# Design review of a minibinder for bacterial ribonuclease H

The target is a bacterial ribonuclease H, an enzyme that cleaves the RNA strand of RNA–DNA hybrids.

Target sequence: MSQPAGADEPDQKRVELFTDGACSGNPGPGGWGVVLRYGDHERELHGGERATTNNKMELTAVIEGLAALTRPMPHVRVFSDSTYVLKGISEWMKGWKRNGWKTSAKQPVKNAELWQRLDAEVQRHGEVEWNWVKGHSGHPENERADKLACKGRDESRS

The starting design is a helical minibinder of 90 residues: PPLSPESERLLRRFEAALRAENEFEAIDAFYDLLDRDPGAAPRVQEALARYGDPFLRRHGTVFEEAIDDLDDPAVAAEVKRYVRELRARQ

Predicted structure:
Amino acid sequence: MSQPAGADEPDQKRVELFTDGACSGNPGPGGWGVVLRYGDHERELHGGERATTNNKMELTAVIEGLAALTRPMPHVRVFSDSTYVLKGISEWMKGWKRNGWKTSAKQPVKNAELWQRLDAEVQRHGEVEWNWVKGHSGHPENERADKLACKGRDESRS
Amino acid sequence: PPLSPESERLLRRFEAALRAENEFEAIDAFYDLLDRDPGAAPRVQEALARYGDPFLRRHGTVFEEAIDDLDDPAVAAEVKRYVRELRARQ
């Protein structure tokens, strides 16, 4: 055999989603923002709700970012500063799915509908890689997502 | 005023989860209790003061954020203020 094991695959295009949520009050006007990058292409997305919470907006940002990908992607990198989202994905969701999205007292898990939407979006893609970013740390793309989230919140205020 | 038997059971589960530092169970019981019985907030505060210090040291940021998802915003504000006070002592 004249060749060693092959080199790593050439650059596979992967999607990067930079997400953030914002909310004024509990409940109160909130917004979500996404910067979507794929190769040389970028899109900005945002939205809002009149009466919501920060955790709901953080979840919604990720859901809407994934939903904007109209076809399955082999690799998606999601960047979030939400410990709630990342713990749900990494630690809590397996138990929720096993228990039919109920608590041990047989009540619906908080935000169950949003978590179910997130799970459905994640399952559409090959690999979703979760990357935590420290909030207020100056990451340019997360700052853009924050501004979009604040825009959505401010638009919902009126 | 005494809690209903159901609320007492949920409170005991919350207390046990605090002592075990079990974030998942603590947040579950917290929502189950306070969304059904907002009047239990003082008992939840007592449980946090008595058993919650190691739990809050490890899980406080996530727990504090979770408070905002309670159905009753006045209860959420009350409990969140109390939790912030407890964490400031750490």
């Amino acid at each position: 055999m004249s060749q060693p094991a092959g080199a790593d695959e050439p650059d596979q295009k992967r999607v990067e989603l930079f997400t953030d949520g914002a909310c004024s009050g509990n409940p109160g006007p909130g917004g979500w923002g996404v910067v979507l990058r794929y190769g040389d292409h970028e899109r900005e997305l945002h939205g809002g709700e009149r009466a919501t919470t920060n955790n709901k907006m953080e979840l919604t940002a990720v859901i809407e970012g994934l939903a904007a990908l109209t076809r399955p992607m082999p690799h998606v990198r999601v960047f979030s500063d939400s410990t709630y989202v990342l713990k749900g994905i990494s630690e809590w969701m397996k138990g929720w799915k096993r228990n039919g999205w109920k608590t041990s007292a047989k009540q619906p898990v908080k935000n169950a509908e949003l978590w179910q939407r997130l799970d459905a979006e994640v399952q559409r893609h090959g690999e979703v890689e979760w990357n935590w970013v420290k909030g207020h740390s100056g990451h340019p793309e997360n700052e853009r997502a924050d501004k979009l989230a604040c825009k959505g919140r401010d638009e919902s205020r009126s | 005023p005494p809690l209903s038997p159901e609320s007492e059971r949920l409170l005991r589960r919350f207390e046990a989860a605090l002592r075990a530092e079990n974030e998942f169970e603590a947040i579950d019981a917290f929502y189950d209790l306070l969304d059904r019985d907002p009047g239990a907030a003082p008992r939840v505060q007592e449980a946090l003061a008595r058993y919650g210090d190691p739990f809050l040291r490890r899980h406080g940021t996530v727990f504090e954020e979770a408070i905002d998802d309670l159905d009753d915003p006045a209860v959420a504000a009350e409990v969140k203020r109390y939790v912030r006070e407890l964490r400031a002592r750490q």

The site on the target combines helices and loops. The helices contribute N54, N55, E58, T83, Y84, K87, E91, W92, G95, W96 and N99, and the loops contribute N26, P27, S82, T103, S104, A105, Q107, K110 and N111. The binder meets this surface mainly with helices 2 and 3.

All structures and changes in binding described here are computed, and none is measured. Each variant is compared with the parent sequence, meaning the best design up to that point. Substitutions are always in the binder.

1. Consider D32->V with D69->M. Predicted affinity falls far below that of the parent sequence. In the parent, D32 on helix 2 hydrogen bonds to target T103 and rests against A105 and Q107. D69 on helix 3 hydrogen bonds to target T53, N55 and N111, with a backbone hydrogen bond to K110. The variant cannot be placed reliably on the target. Nonpolar side chains probably suit these polar surroundings poorly, but the two effects cannot be separated. The parent stays.

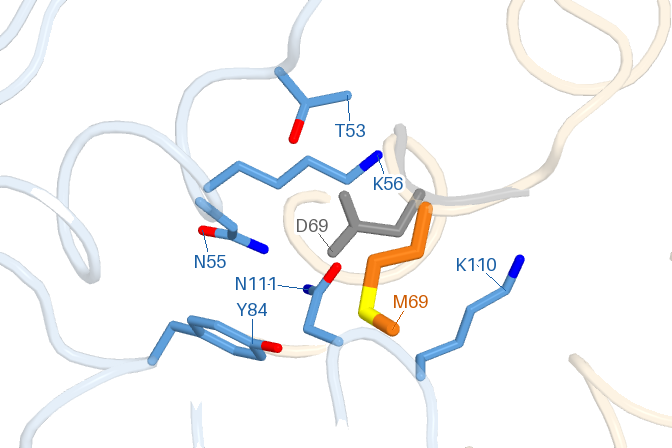
D69->M, laid onto the parent's pose near target N55, K110 and N111, with the old side chain gray, the new one orange and target residues blue. Each close-up shows one of several predicted models, with close polar atoms joined by dashes; the text follows the consensus of the predictions, so the two can differ.

2. The interface with D35->G is predicted to be worse than the parent's. D35, on helix 2, forms a salt bridge with target K110. Glycine removes the charge and can also loosen a helix, and either may explain why no dependable binding pose emerges. D35 is retained.

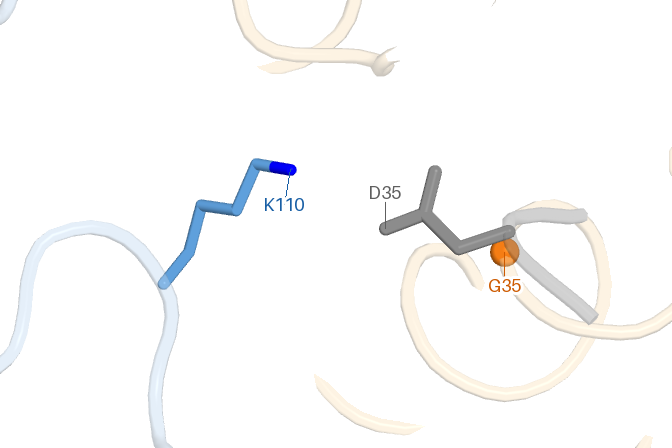
D35->G beside target K110.

3. After A66->T and D69->I, both on helix 3, the computed affinity is much lower. A66 only grazes target N55, whereas D69 holds a cluster of hydrogen bonds that isoleucine's side chain cannot make. The variant's placement is uncertain. Losing the aspartate is a plausible cause, though threonine, which is less at home in a helix than alanine, may contribute. Neither substitution is kept.

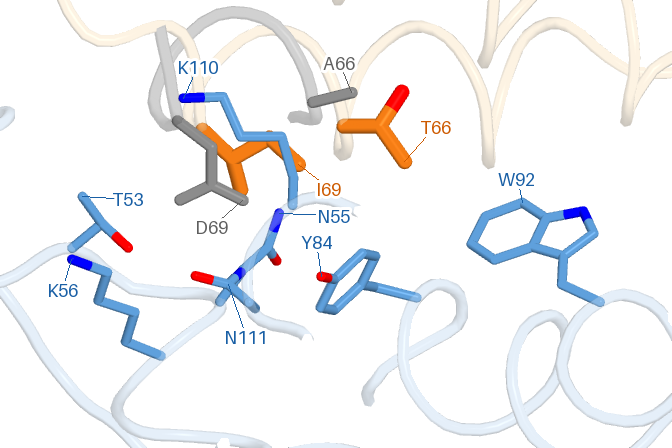
A66->T and D69->I among target N55, Y84, W92, K110 and N111.

4. E23->R with D71->S is a large predicted regression. E23, on helix 2, lies against target K87 and W92, forming a salt bridge with K87 while sitting near the like charge of E91. D71, in a binder loop, forms a salt bridge with target K110. The pair removes both bridges and brings a positive charge toward K87, and the model finds no convincing pose. Either substitution could be responsible, and both are dropped.

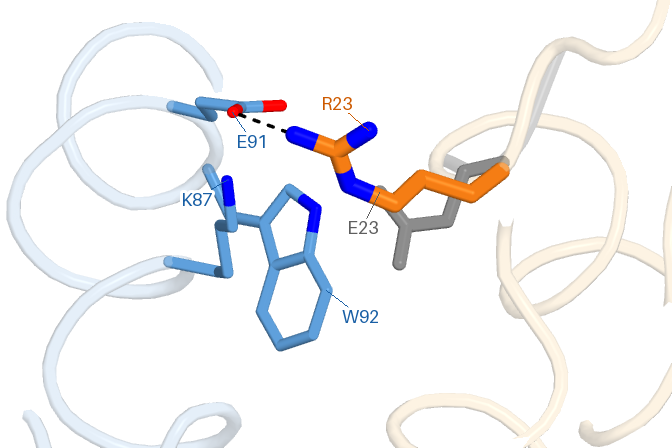
E23->R near target K87, E91 and W92.

5. Consider I27->V on helix 2. Predicted affinity is neither raised nor lowered to any clear degree. Isoleucine touches target W92, while valine, one carbon shorter, makes no consistent contact with the target. That contact therefore seems to add little. With no gain, the parent keeps I27.

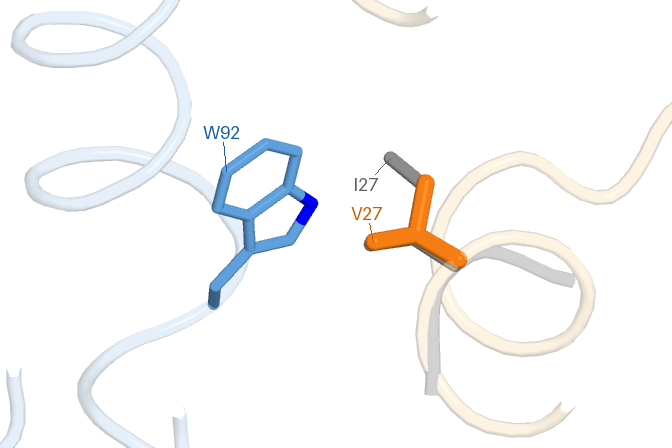
I27->V beside target W92.

6. With D35->N, the modelled interface is far worse than the parent's. Asparagine is about the size of aspartate but is neutral, so it cannot keep the salt bridge to target K110, and the variant has no trustworthy pose. Together with variant 2, this suggests that position 35 needs its negative charge. The contacts do not explain why asparagine fares worse than glycine. D35 stays.

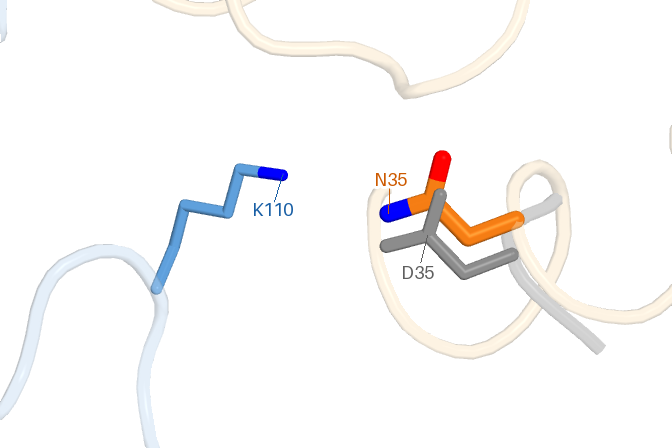
D35->N beside target K110.

7. After D32->I and K80->N, the expected affinity is far lower. K80, on helix 4, has no lasting contact with the target, while D32 hydrogen bonds to target T103 and fits against the loop that follows it. No reliable complex is obtained. As in variant 1, a branched hydrophobic residue replaces D32, which makes this the likelier cause, although an effect of K80->N on the binder's fold is not excluded. The parent is unchanged.

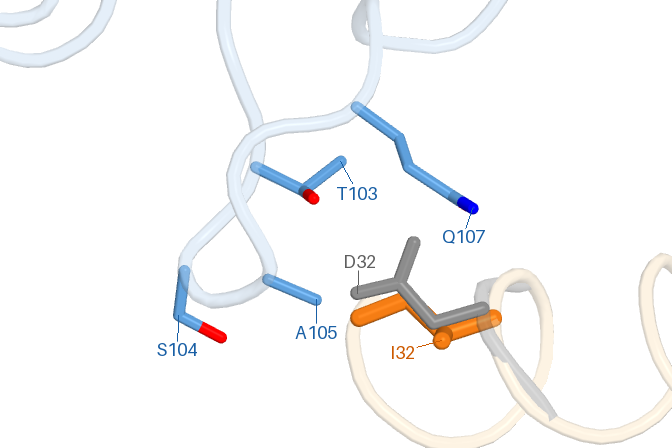
D32->I near target T103, S104, A105 and Q107.

8. E65->Q with A66->F, on helix 3, is a large predicted improvement. E65 offers only a backbone hydrogen bond to target N55. Q65 keeps it, adds hydrogen bonds to target T83 and the backbone of Y84, and lies against Y84. Where A66 hardly reaches the target, F66 packs against both Y84 and W92.

Elsewhere, binder D28 gains hydrogen bonds to target S104, and D32 gains one to the backbone of A105. Binder E23 and V62 lose their packing with target K87 and W92 respectively, and D69 loses its bond to T53. Burying a phenyl ring against two aromatics and removing a negative charge near target E58 could both help, so neither substitution alone can take the credit. This variant becomes the parent sequence.

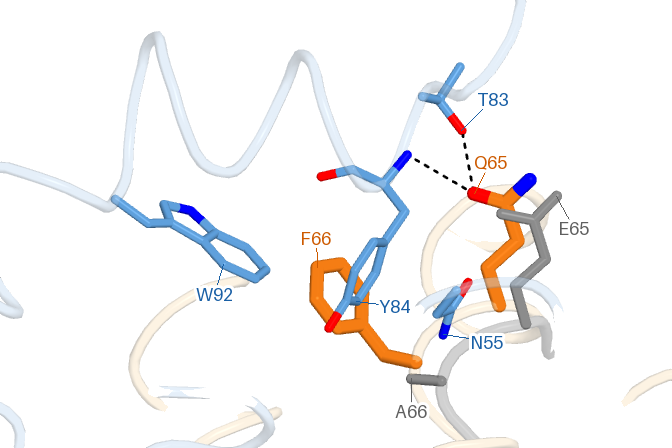
E65->Q and A66->F with target N55, T83, Y84 and W92.

9. Consider Q65->R. Predicted affinity is raised over that of the new parent. Arginine gives up glutamine's hydrogen bonds to target T83 and the Y84 backbone, but keeps the packing against Y84 and the backbone bond to N55. It adds a second hydrogen bond to N55 and a salt bridge with target E58. The gain probably comes from a long, positive side chain that can lie along the tyrosine and still reach the acid. R65 is carried forward with F66.

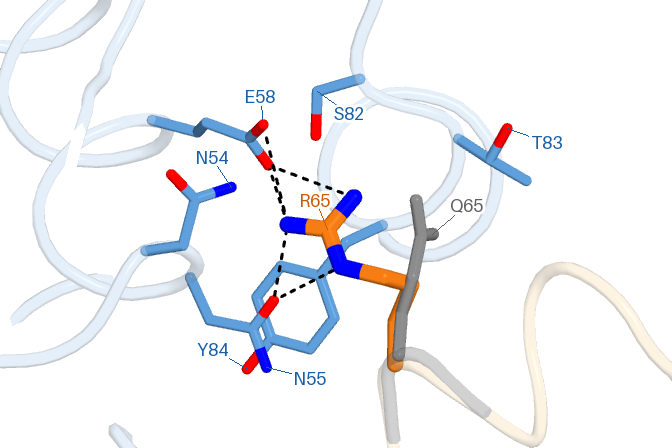
Q65->R with target N55, E58, T83 and Y84.

10. The interface with F24->L is computed to be worse than the parent's. F24, on helix 2, covers target W92, G95 and W96, whereas leucine reaches only W92. The surroundings shift as well. Binder D32 loses its contacts with target A105, and R65 loses a hydrogen bond to N55. New contacts form from binder E23, E25 and D32 to target K87, S104 and Q107 respectively, but apparently do not compensate. Hydrophobicity alone seems insufficient without the broad ring, and F24 is retained.

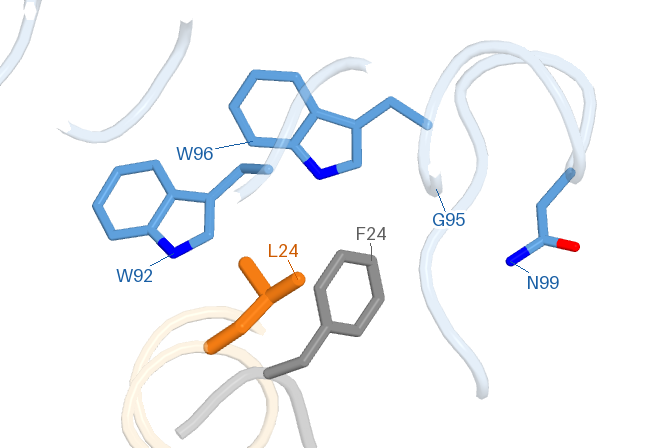
F24->L near target W92, G95, W96 and N99.

11. After F24->R, the predicted affinity is lower. Arginine also keeps the contact with target W92 while losing G95 and W96, and the rest of the interface shifts just as it does with leucine. Since two chemically unlike side chains give the same result, the likely cause is the loss of the ring's fit over this patch. F24 stays.

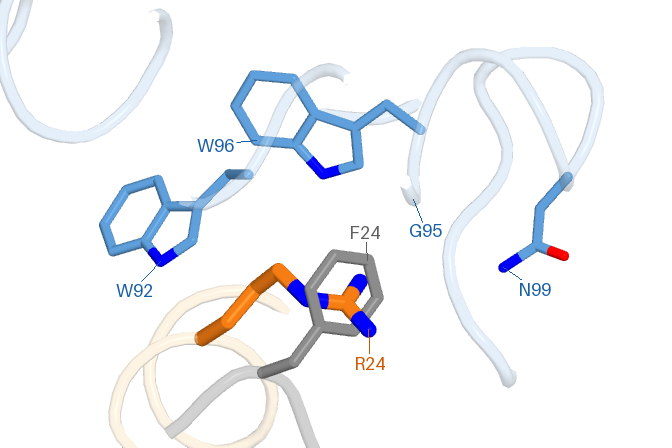
F24->R near target W92, G95, W96 and N99.

12. E23->A is a predicted improvement on the parent sequence. By this stage E23 no longer forms its salt bridge with target K87, but it still touches W92 and sits near the negative E91. Alanine keeps the W92 contact without the charge and suits a helix well. Relief of repulsion is the likely benefit. This does not settle variant 4, which has a different parent and also alters D71. A23 joins the parent sequence.

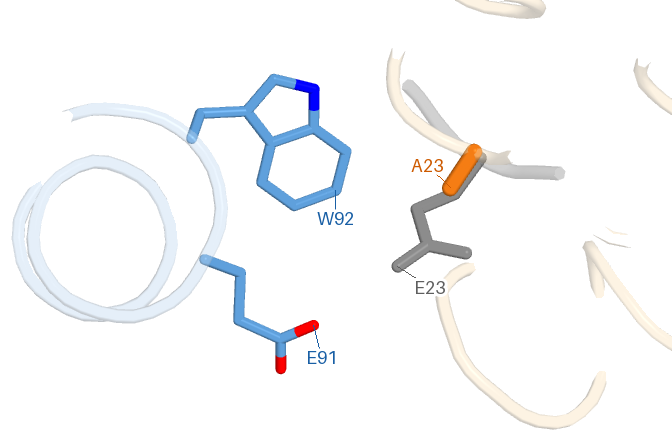
E23->A beside target E91 and W92.

13. Consider R58->V on binder helix 3. Modelled affinity is essentially unchanged. Arginine only skims target K87 and E91, and valine only skims K87. The position appears to lie at the rim of the interface, where this change of size and charge matters little. The parent keeps R58.

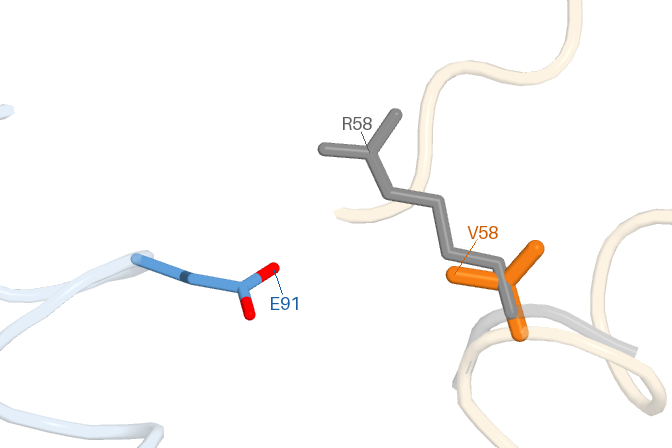
R58->V near target E91.

14. With F24->Y and D69->N, the predicted interface is far worse than the parent's. Tyrosine preserves the packing on target W92, G95 and W96 and adds hydrogen bonds to the backbone of E91, W92 and G95. N69 keeps the aspartate's hydrogen bonds to target N55, Y84 and N111 and its contacts with K110, but no longer packs against Y84. Binder D32, meanwhile, loses its bond to target T103 and its contacts with A105.

The local contacts look largely intact and do not readily explain so large a drop. Losing a negative charge beside K110 may be costly, or the added hydroxyl may shift helix 2 and dislodge D32. Neither substitution is kept.

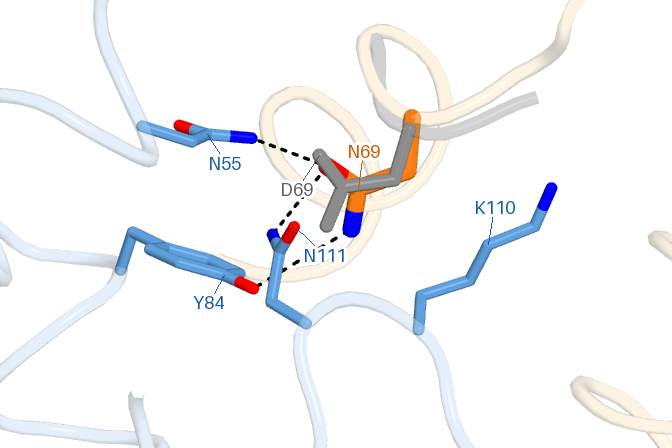
D69->N among target N55, Y84, K110 and N111.

15. After F24->E and H59->S, the computed affinity is much lower. In the parent, F24 and H59, the latter on helix 3, both press against target W92. The variant removes both rings and puts an acid on a hydrophobic patch near target E91, and its pose cannot be determined with confidence. This fits the losses seen when F24 alone is replaced, but leaves the share of H59 unknown. The parent stands.

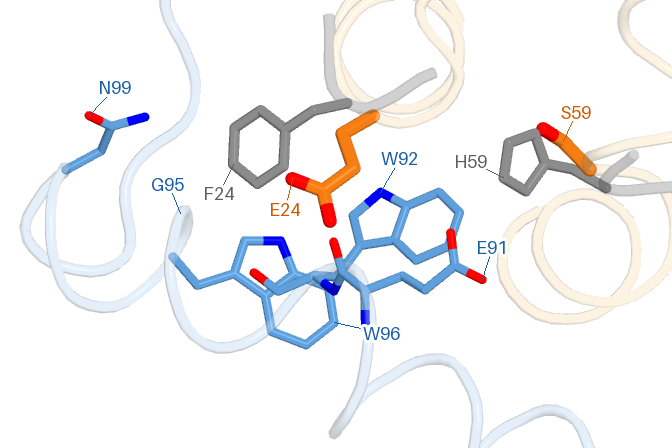
F24->E and H59->S, laid onto the parent's pose near target E91, W92, G95 and W96.

16. Y31->M, on helix 2, brings no clear predicted change from the parent. Both side chains lie against target K110, which suggests that a ring is not essential there. Binder D28 gains a hydrogen bond to target S104 and F66 gains contact with W96, while D69 loses its backbone bond to K110 and P73 its contact with N26. These shifts seem to cancel, and Y31 is retained.

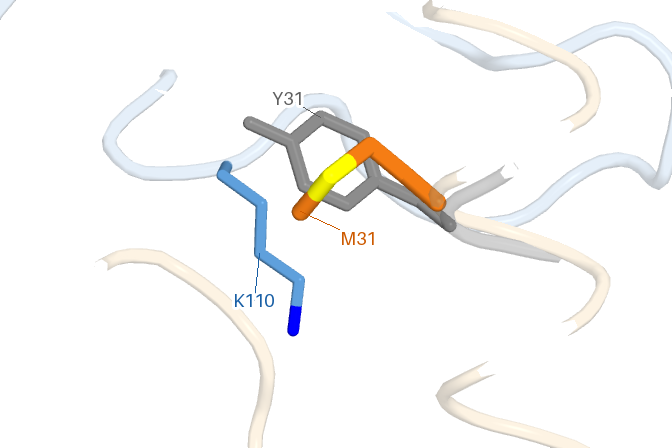
Y31->M beside target K110.

17. Consider V62->W with F66->M, both on helix 3. Predicted affinity is sharply lowered. V62 fits against target T83, K87 and W92, and the much larger tryptophan loses T83. F66 spans target Y84 and W92, while methionine touches only Y84. Binder D32 also loses its hydrogen bond to the backbone of target A105. Crowding at 62 and the lost ring at 66 are both plausible causes, and the pair is dropped.

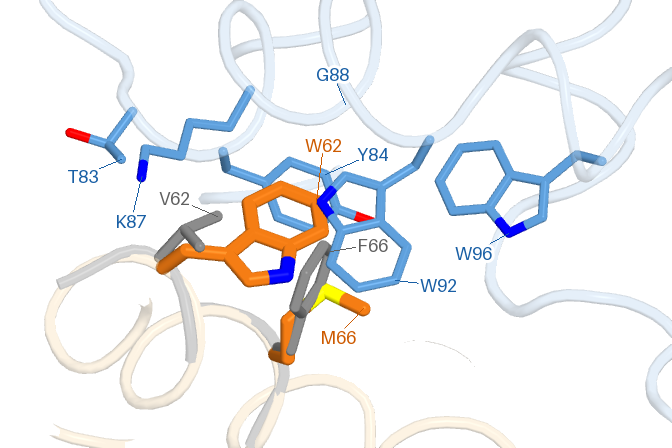
V62->W and F66->M with target T83, Y84, K87 and W92.

The best design overall is variant 12, which differs from the start by E23->A, E65->R and A66->F. Its interface is modelled with confidence, and it is predicted to bind far better than the starting design.

Final sequence: PPLSPESERLLRRFEAALRAENAFEAIDAFYDLLDRDPGAAPRVQEALARYGDPFLRRHGTVFERFIDDLDDPAVAAEVKRYVRELRARQ

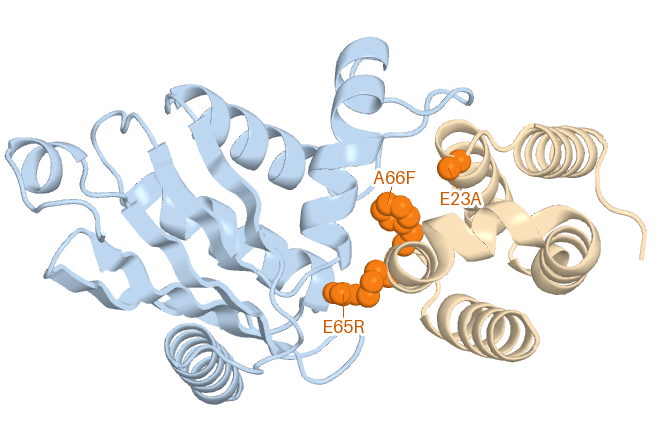
The final complex, with the target pale blue, the binder pale orange and the side chains that differ from the start shown as orange spheres.

Against this target, the predictions favor a binder that covers the aromatic patch formed by target Y84, W92 and W96. Phenylalanine at binder position 24 outperforms leucine and arginine there. Phenylalanine at 66 bridges Y84 and W92, with V62 and H59 packed alongside, although these three are only changed in pairs of substitutions. Around the patch, the predictions favor matched charges, with arginine at 65 reaching target E58, a small neutral residue at 23 beside target E91, and aspartate at 35 facing target K110.

D32, D69 and D71 are best preserved for their polar contacts with the target loop from T103 to N111. Every variant that replaces one is predicted to be far worse, though each also carries a second substitution. Positions 27, 31 and 58 tolerate the replacements tried. The predictions argue against removing acids near K110, putting hydrophobic residues in place of the hydrogen-bonding aspartates, and giving up ring contacts with W92 and W96.